Student: The target is large ribosomal subunit protein eL18, with this sequence: MGVDIRHNKDRKVRRKEPKSQDIYLRLLVKLYRFLARRTNSTFNQVVLKRLFMSRTNRPPLSLSRMIRKMKLPGRENKTAVVVGTITDDVRILEVPKLKVCALRVSSRARSRILKAGGKILTFDQLALESPKGRGTVLLSGPRKGREVYRHFGKAPGTPHSHTKPYVRSKGRKFERARGRRASRGYKN

The starting nanobody, numbered sequentially along the chain, is: QVQLQESGGGLVQAGGSLRLSCAASGTDFSDEDFGWYRQAPGKEREFVATIDDDGNTNYADSVKGRFTISRDNAKNTVYLQMNSLKPEDTAVYYCAVYMTDGDSYYYGDNYWGQGTQVTVSS

This is the structural model for those sequences.
């Protein structure tokens, strides 16, 4: 049994400062901290929180994923906002006209977005155009895919047994949860 | 493969509330985008609300402020809380999932549930 009580630490501790020494990132944090305090906009609070996240928690967003998400109903003429990097996807032949805001955009993705007549904003420019985050869709790269790699140690013969069902505190009882804990039924 | 099962519909008086549920199976729920649509008799199916895997929500103008879409990834369930119901909201409500099979930058066909009837009496 876990004699250690390291359970609640995830819920209580959040980064409040970025670890990067990038001065631009630190200036953006100051800007969005100000905006989050002065507006009642959840958008600004989420952007601020994501600015603190590590690169592992900010996977890049492919151009294909961005296009797909912006095609959902109700997203016409909205700005795609990514706290992270946008990367090109060579599988896409046609890039629609997009208005995008990101921390970084790879050179190929930038060229393709601009060639389609689109527009790329920085977060300080976004703050001037949409101080409350109206007209935006906040996107992220696929975090589940990376999590799956963290579980790649599953033994092929017994997929249930070694994978600590992560659910990881995230789901809270992952170590002892389903597929891991005998009391949960899904044990392995 | 993908199965969506709606529940929670029924008869309600104008001004009332209902909460619809959509249980999903056969897909990796936390990675998928979901929506609610409705179809009144003799009309085309119309968009009501969407929620993506990042939690962004969007609503049709006719329901904005009255309806709230939400999801519970632990229960593989999408909800539609409908408040201040009007007779015009009478329809069969369908849950949809936007699958990405085969084409990474276009959605494939939407998968639909069987629908649940909502009837709002005046």
């Amino acid at each position: 049994m876990g004699v250690d009580i390291r359970h609640n630490k995830d819920r209580k501790v959040r980064r409040k400062e970025p670890k990067s020494q990038d001065i631009y990132l630190r200036l953006l944090v100051k800007l969005y901290r100000f905006l989050a305090r002065r507006t009642n906009s959840t958008f600004n609070q989420v952007v601020l929180k994501r600015l603190f996240m590590s690169r592992t928690n900010r996977p890049p967003l492919s151009l294909s994923r961005m296009i797909r998400k912006m095609k959902l109903p109700g997203r016409e003429n909205k700005t795609a906002v990514v706290v992270g990097t946008i990367t090109d996807d060579v599988r896409i032949l046609e890039v629609p006209k997009l208005k995008v805001c990101a921390l970084r955009v790879s050179s190929r993705a930038r060229s393709r977005i601009l060639k389609a007549g689109g527009k790329i904003l920085t977060f300080d420019q976004l703050a001037l155009e949409s101080p409350k985050g109206r007209g935006t869709v906040l996107l992220s790269g696929p975090r589940k895919g990376r999590e799956v790699y963290r579980h790649f140690g599953k033994a092929p013969g017994t997929p249930h047994s070694h994978t600590k069902p992560y659910v990881r505190s995230k789901g809270r009882k992952f170590e002892r949860a389903r597929g891991r804990r005998a009391s949960r039924g899904y044990k392995n | 493969q993908v199965q969506l099962q709606e529940s929670g519909g029924g008869l309600v008086q104008a001004g009332g509330s209902l909460r619809l549920s959509c249980a999903a199976s056969g897909t990796d729920f936390s990675d998928e985008d979901f929506g609610w649509y409705r179809q009144a008799p003799g009309k085309e199916r119309e968009f009501v609300a969407t929620i993506d895997d990042d939690g962004n929500t969007n609503y049709a103008d006719s329901v904005k402020g009255r309806f709230t879409i939400s999801r519970d990834n632990a229960k593989n369930t999408v909800y539609l809380q409908m408040n201040s119901l009007k007779p015009e909201d009478t329809a069969v409500y369908y849950c949809a999932v936007y699958m990405t099979d085969g084409d990474s930058y276009y959605y494939g066909d939407n998968y639909w549930g069987q629908g649940t009837q909502v009837t709002v009496s005046s």

Every structure and outcome here is a computed prediction, and none rests on a binding measurement. What does the mutation Y107F do?

Tutor: Predicted binding is about the same, so the starting design remains the reference. Tyr107, in the binder's CDR3, lies against target Arg68 and Leu72, whereas phenylalanine only grazes target Lys71. Neither the hydroxyl nor that exact packing seems essential.

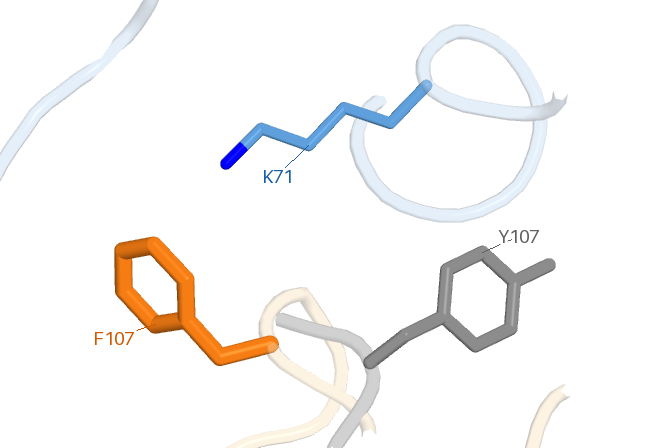
Y107F near target Lys71, with the old side chain gray, the new one orange and target residues blue. In every panel, a dashed line is a polar contact in that particular model; a bond that most other predictions lack is treated as absent in the text.

Student: What about D53E+Y98W+Y105R?

Tutor: This candidate is far less likely to bind, by the model. In the reference, CDR2's Asp53 forms salt bridges with target Arg65 and Lys69, while in CDR3 Tyr98 rests on target Leu72 and Pro73, and Tyr105 on Ser64. The candidate has no reliable placement, so its contacts cannot be read and no single mutation can be blamed.

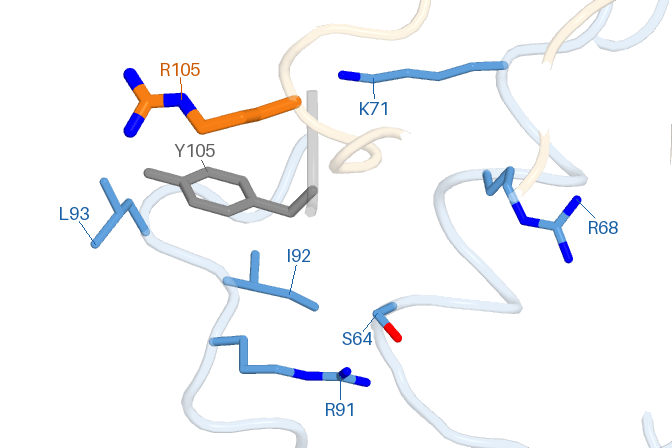
Y105R with target Ser64, Arg68, Lys71 and Arg91 to Leu93.

Student: And Y98T alone?

Tutor: It is expected to reduce affinity sharply, and the model finds no convincing complex. Threonine is probably too short to replace the aromatic ring that covers the target's nonpolar Leu72 and Pro73.

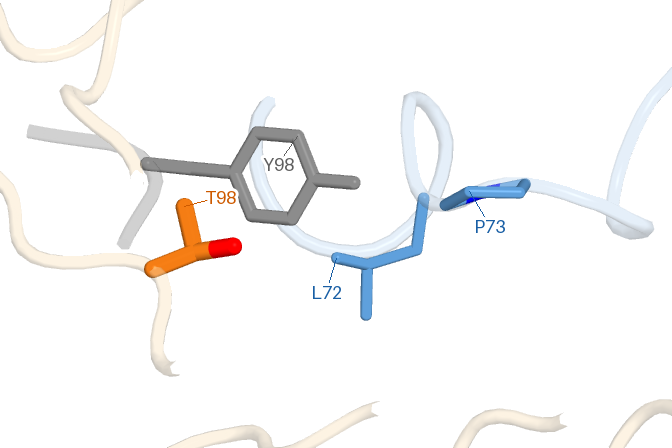
Y98T with target Leu72 and Pro73.

Student: How does D52R+Y105V+Y107R fare?

Tutor: The calculation strongly disfavors it, and gives no trustworthy pose. Asp52 in CDR2 normally lies against target Arg75 and forms a salt bridge with it, so arginine would put like charges together. That is a plausible cause, but two CDR3 tyrosines that touch the target are lost as well.

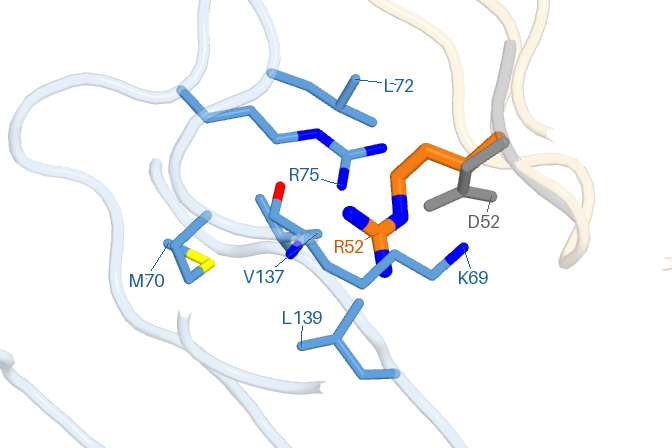
D52R laid onto the reference pose, with target residues including Lys69, Leu72 and Arg75.

Student: What happens with T100D?

Tutor: Expected affinity hardly changes, and the reference stays. Thr100 in CDR3 sits against target Arg68. Aspartate keeps that contact and adds a salt bridge, while the pose shifts. An extra charge pair need not bring a net gain, perhaps because both charges must give up some contact with water.

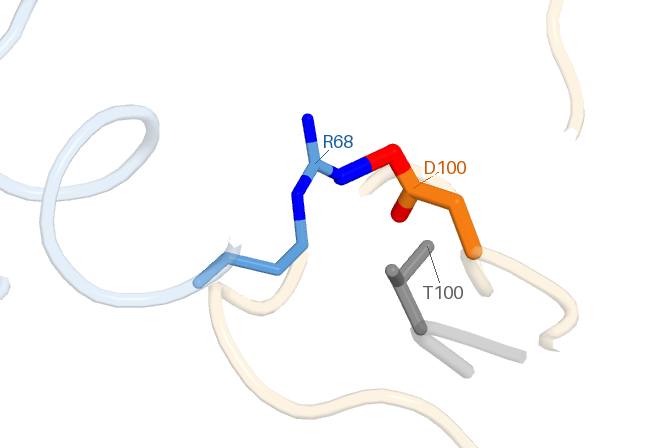
T100D with target Arg68.

Student: What does G102H do?

Tutor: It is expected to enhance affinity, and becomes the reference. Gly102 in CDR3 has no consistent partner on the target. With histidine the pose shifts, and the residue's backbone makes a hydrogen bond to target Arg91. Since the bond does not use the ring, the benefit may come from how the loop sits once a flexible glycine is replaced.

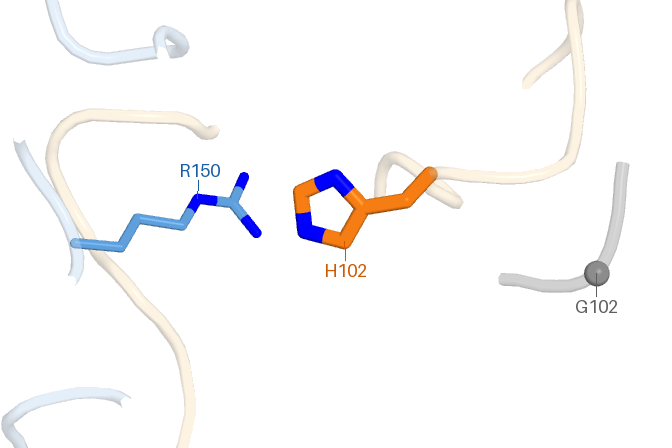
G102H with target Arg150, the old binder laid onto the new pose.

Student: And N58G, on top of that?

Tutor: Predicted binding is stronger, so N58G joins G102H in the reference. Asn58 in CDR2 lies against target Gly74 and makes hydrogen bonds to its backbone and to Arg75. Glycine only brushes Pro73 and Gly74. Those lost contacts do not explain a gain, though removing the side chain might let this target loop settle more comfortably against the binder.

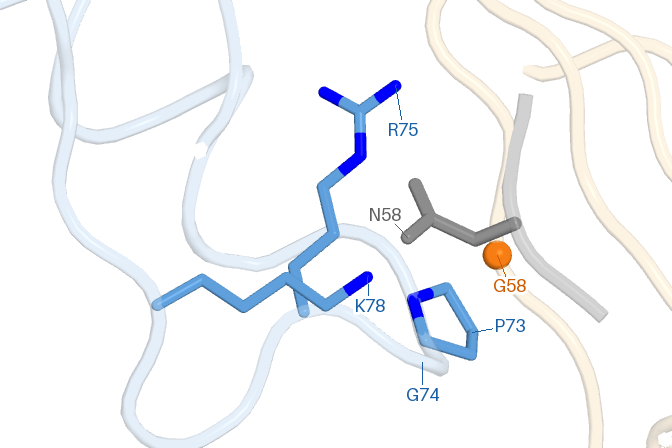
N58G with target Pro73, Gly74, Arg75 and Lys78.

Student: What comes of D31E+D53A+Y59A?

Tutor: Predicted binding is weaker, and the reference stands. In CDR1, Asp31 only grazes target Lys144, while the longer glutamate lies against it and forms a salt bridge with Arg65. But Ala53 gives up the bridges to target Arg65 and Lys69, keeping just a light touch on the lysine, and Ala59 in CDR2 loses the tyrosine's marginal contact with target Gly74.

Elsewhere, the binder's framework Phe47 leaves Gly74, and CDR2's Thr50 loses its hydrogen bond to the backbone of target Pro73. The losses seem to outweigh the new bridge, though each mutation's share is unknown.

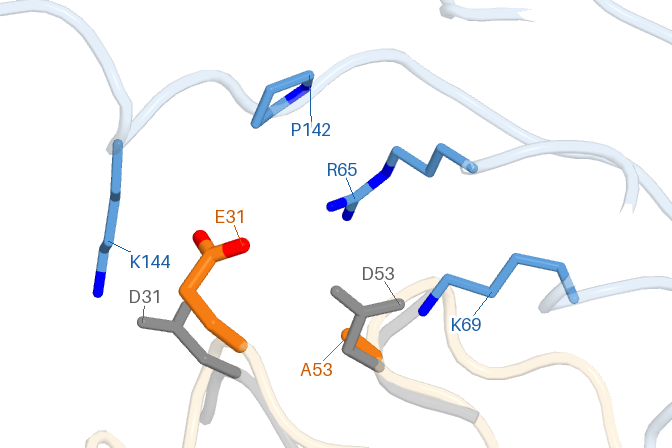
D31E and D53A with target Arg65, Lys69, Pro142 and Lys144.

Student: How about N56R?

Tutor: The model makes it much less likely to bind, with no dependable pose. Asn56 in CDR2 nestles against target Val137 and Leu138. It makes a hydrogen bond to the Leu138 backbone, and its own backbone bonds to target Arg75. A long, positive side chain probably fits poorly in this close spot beside another arginine.

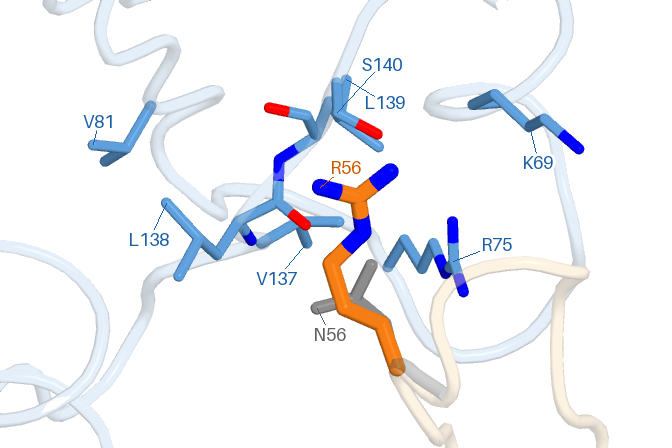
N56R laid onto the reference pose, with target residues including Arg75, Val137 and Leu138.

Student: What is the effect of E32D?

Tutor: The calculation is indifferent to it, and it is not kept here. Neither glutamate nor aspartate at this CDR1 position holds a contact with the target, and the charge is unchanged.

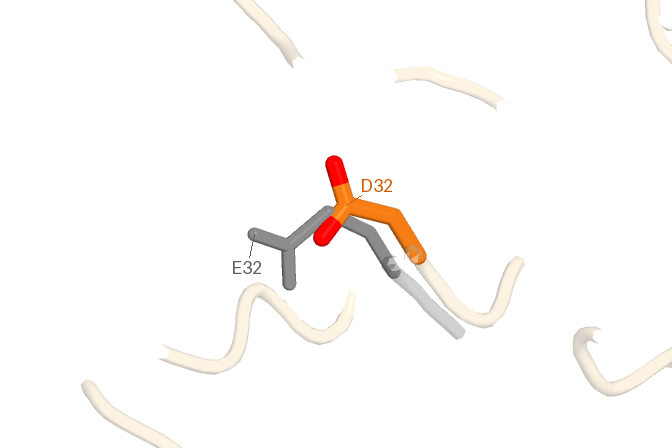
E32D, with no target residue close enough to be drawn.

Student: And N56D+Y105G+G108A?

Tutor: Together they are expected to reduce affinity greatly. Asp56 only skims target Arg75 and Leu138, without the asparagine's hydrogen bonds. Gly105 gains a backbone hydrogen bond to target Arg68 but loses the tyrosine's packing against Ser64 and Ile92. Position 108 in CDR3 has no lasting contact either way.

Unlike asparagine, aspartate has no side-chain donor to offer a backbone carbonyl, which may matter here. The missing ring at 105 could also contribute.

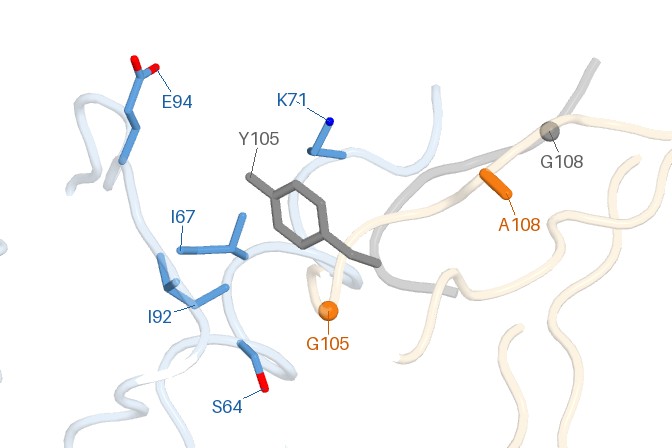
Y105G and G108A with target Ser64, Ile67, Lys71, Ile92 and Glu94.

Student: What does D52V do by itself?

Tutor: Predicted binding is far weaker, and no credible complex emerges. Valine is close to aspartate in size but cannot form the salt bridge with target Arg75. With only one mutation involved, this suggests that the binder depends on that charge pair, and that even a neutral replacement is costly.

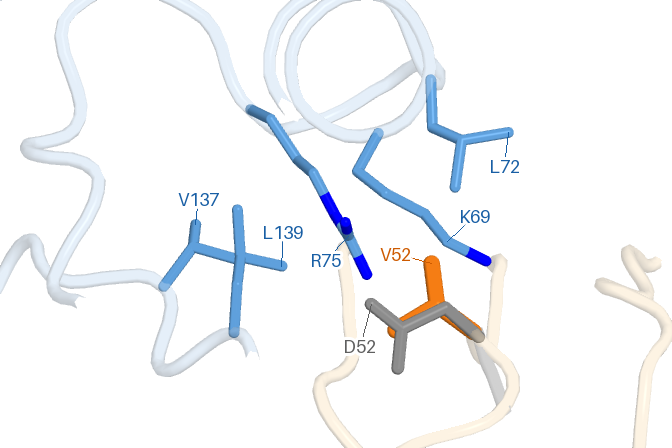
D52V laid onto the reference pose, with target residues including Lys69, Leu72 and Arg75.

Student: What about S104T?

Tutor: Expected affinity is essentially level, so the reference is unchanged. Ser104 in CDR3 lightly touches target Arg68 and Arg91. Threonine holds no regular contact, and the binder's neighboring Tyr105 comes away from target Ser64. These contacts appear to count for little.

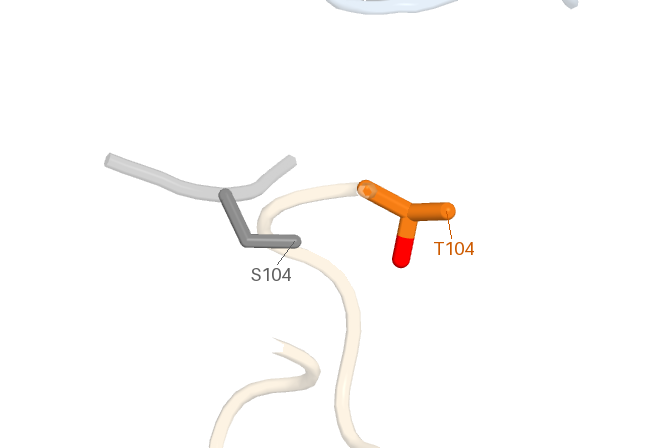
S104T with the old binder laid onto the new pose, and no target residue close enough to be drawn.

Student: And E32D+S104T+D109P?

Tutor: This combination is favored by the calculation, and all three mutations enter the reference. Where Ser104 merely brushes target Arg68 and Arg91, Thr104 now rests on Ile92, a nonpolar partner suited to its methyl group. The binder's Tyr105 leaves target Ser64 and gains contact with Leu93. Positions 32 and 109 have no stable contact before or after.

Student: Does the proline deserve the credit, since the other two are neutral alone?

Tutor: Possibly, because proline restricts the backbone and could help shape CDR3. But D109P is not tested alone, and the mutations may depend on one another.

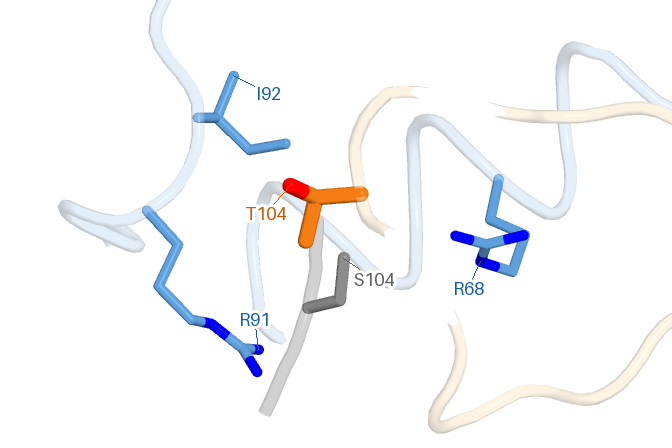
S104T with target Arg68, Arg91 and Ile92, the old binder laid onto the new pose.

Student: How does T50A+D52Y+D103P do?

Tutor: It is heavily disfavored by the calculation, which cannot place it reliably. Binder Thr50 normally lies against target Pro73 and bonds to its backbone, Asp52 pairs with target Arg75, and the backbone of Asp103 in CDR3 bonds to target Arg68. Alanine lacks the hydroxyl, tyrosine lacks the charge, and proline could distort the loop. The outcome fits that of D52V, but any of the three may contribute.

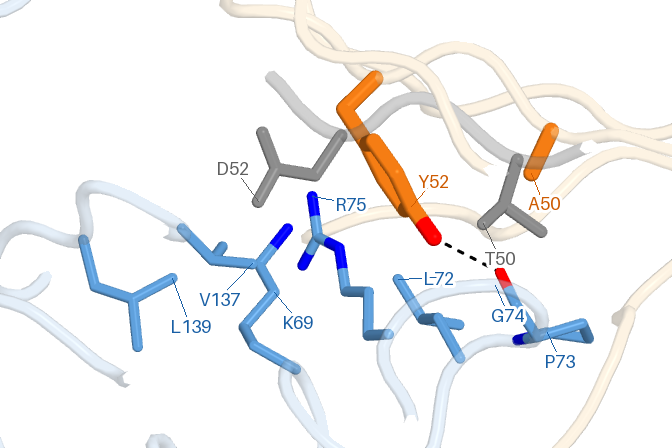
D52Y and T50A with target residues including Pro73, Gly74 and Arg75.

Student: What happens with D53L?

Tutor: It is expected to reduce affinity, and is not kept. The salt bridges from Asp53 to target Arg65 and Lys69 give way to faint contacts from leucine, and binder Thr104 comes off target Ile92. As with the candidate containing D53A, a pose survives but predicted binding suffers, suggesting that this basic patch prefers an acid to a nonpolar group.

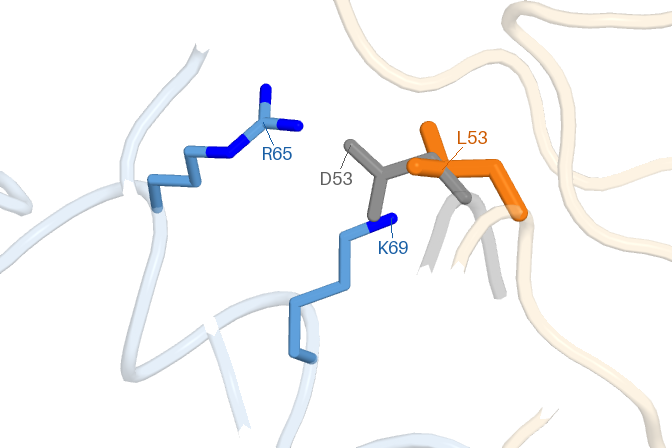
D53L with target Arg65 and Lys69.

Student: And D52R+D103Y+Y107R?

Tutor: By the model, this candidate is far less likely to bind, and its placement is uncertain. Arg52 again removes the partner of target Arg75. The mutations also replace Asp103, whose backbone bonds to target Arg68, and Tyr107, which now lies along target Ile67, Arg68 and Lys71. Adding positive charge against so basic a surface probably causes repulsion, although the effects cannot be separated.

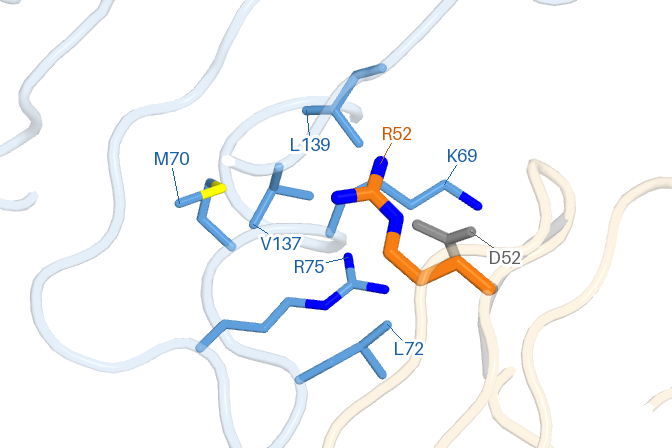
D52R laid onto the reference pose, with target residues including Lys69, Leu72 and Arg75.

Student: Which design is best overall?

Tutor: The one carrying E32D+N58G+G102H+S104T+D109P. Its predicted binding is much stronger than that of the starting design, and its interface is modelled with confidence.

Its sequence is: QVQLQESGGGLVQAGGSLRLSCAASGTDFSDDDFGWYRQAPGKEREFVATIDDDGNTGYADSVKGRFTISRDNAKNTVYLQMNSLKPEDTAVYYCAVYMTDHDTYYYGPNYWGQGTQVTVSS

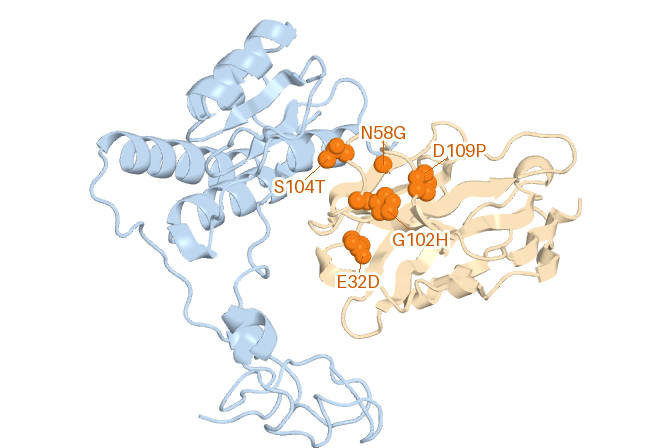
The final complex, with the target pale blue, the binder pale orange and the side chains that differ from the start as orange spheres.

Student: So what does this target want from a binder?

Tutor: The predictions favor acidic side chains facing its basic residues. The clearest cases are binder Asp52 against target Arg75, and Asp53 against Arg65 and Lys69. In the final model, binder Asp31, Asp33 and Asp54 also pair with target Arg65, Lys69 and Arg50, respectively.

They also favor an aromatic tyrosine at binder position 98 over target Leu72 and Pro73, and a compact, neutral asparagine at 56 against the target strand at Val137 and Leu138. Binder Phe47 and Thr50 meet the target loop around Pro73, with glycine preferred to asparagine nearby at 58.

In CDR3, the predictions prefer histidine to glycine at 102, and favor Thr104 and Pro109 as part of a set with Asp32. The loop bonds to target Arg68 through its backbone, lays Thr104 and Tyr105 against target Ile92 and Leu93, and accepts either tyrosine or phenylalanine at 107.

The calculations argue against removing the acids at 52 or 53, shrinking Tyr98 to threonine, or putting arginine at 56. Every candidate that introduces an arginine is strongly disfavored, though most carry other mutations too. Nor is an extra salt bridge enough in itself, as the one from position 100 brings no predicted gain.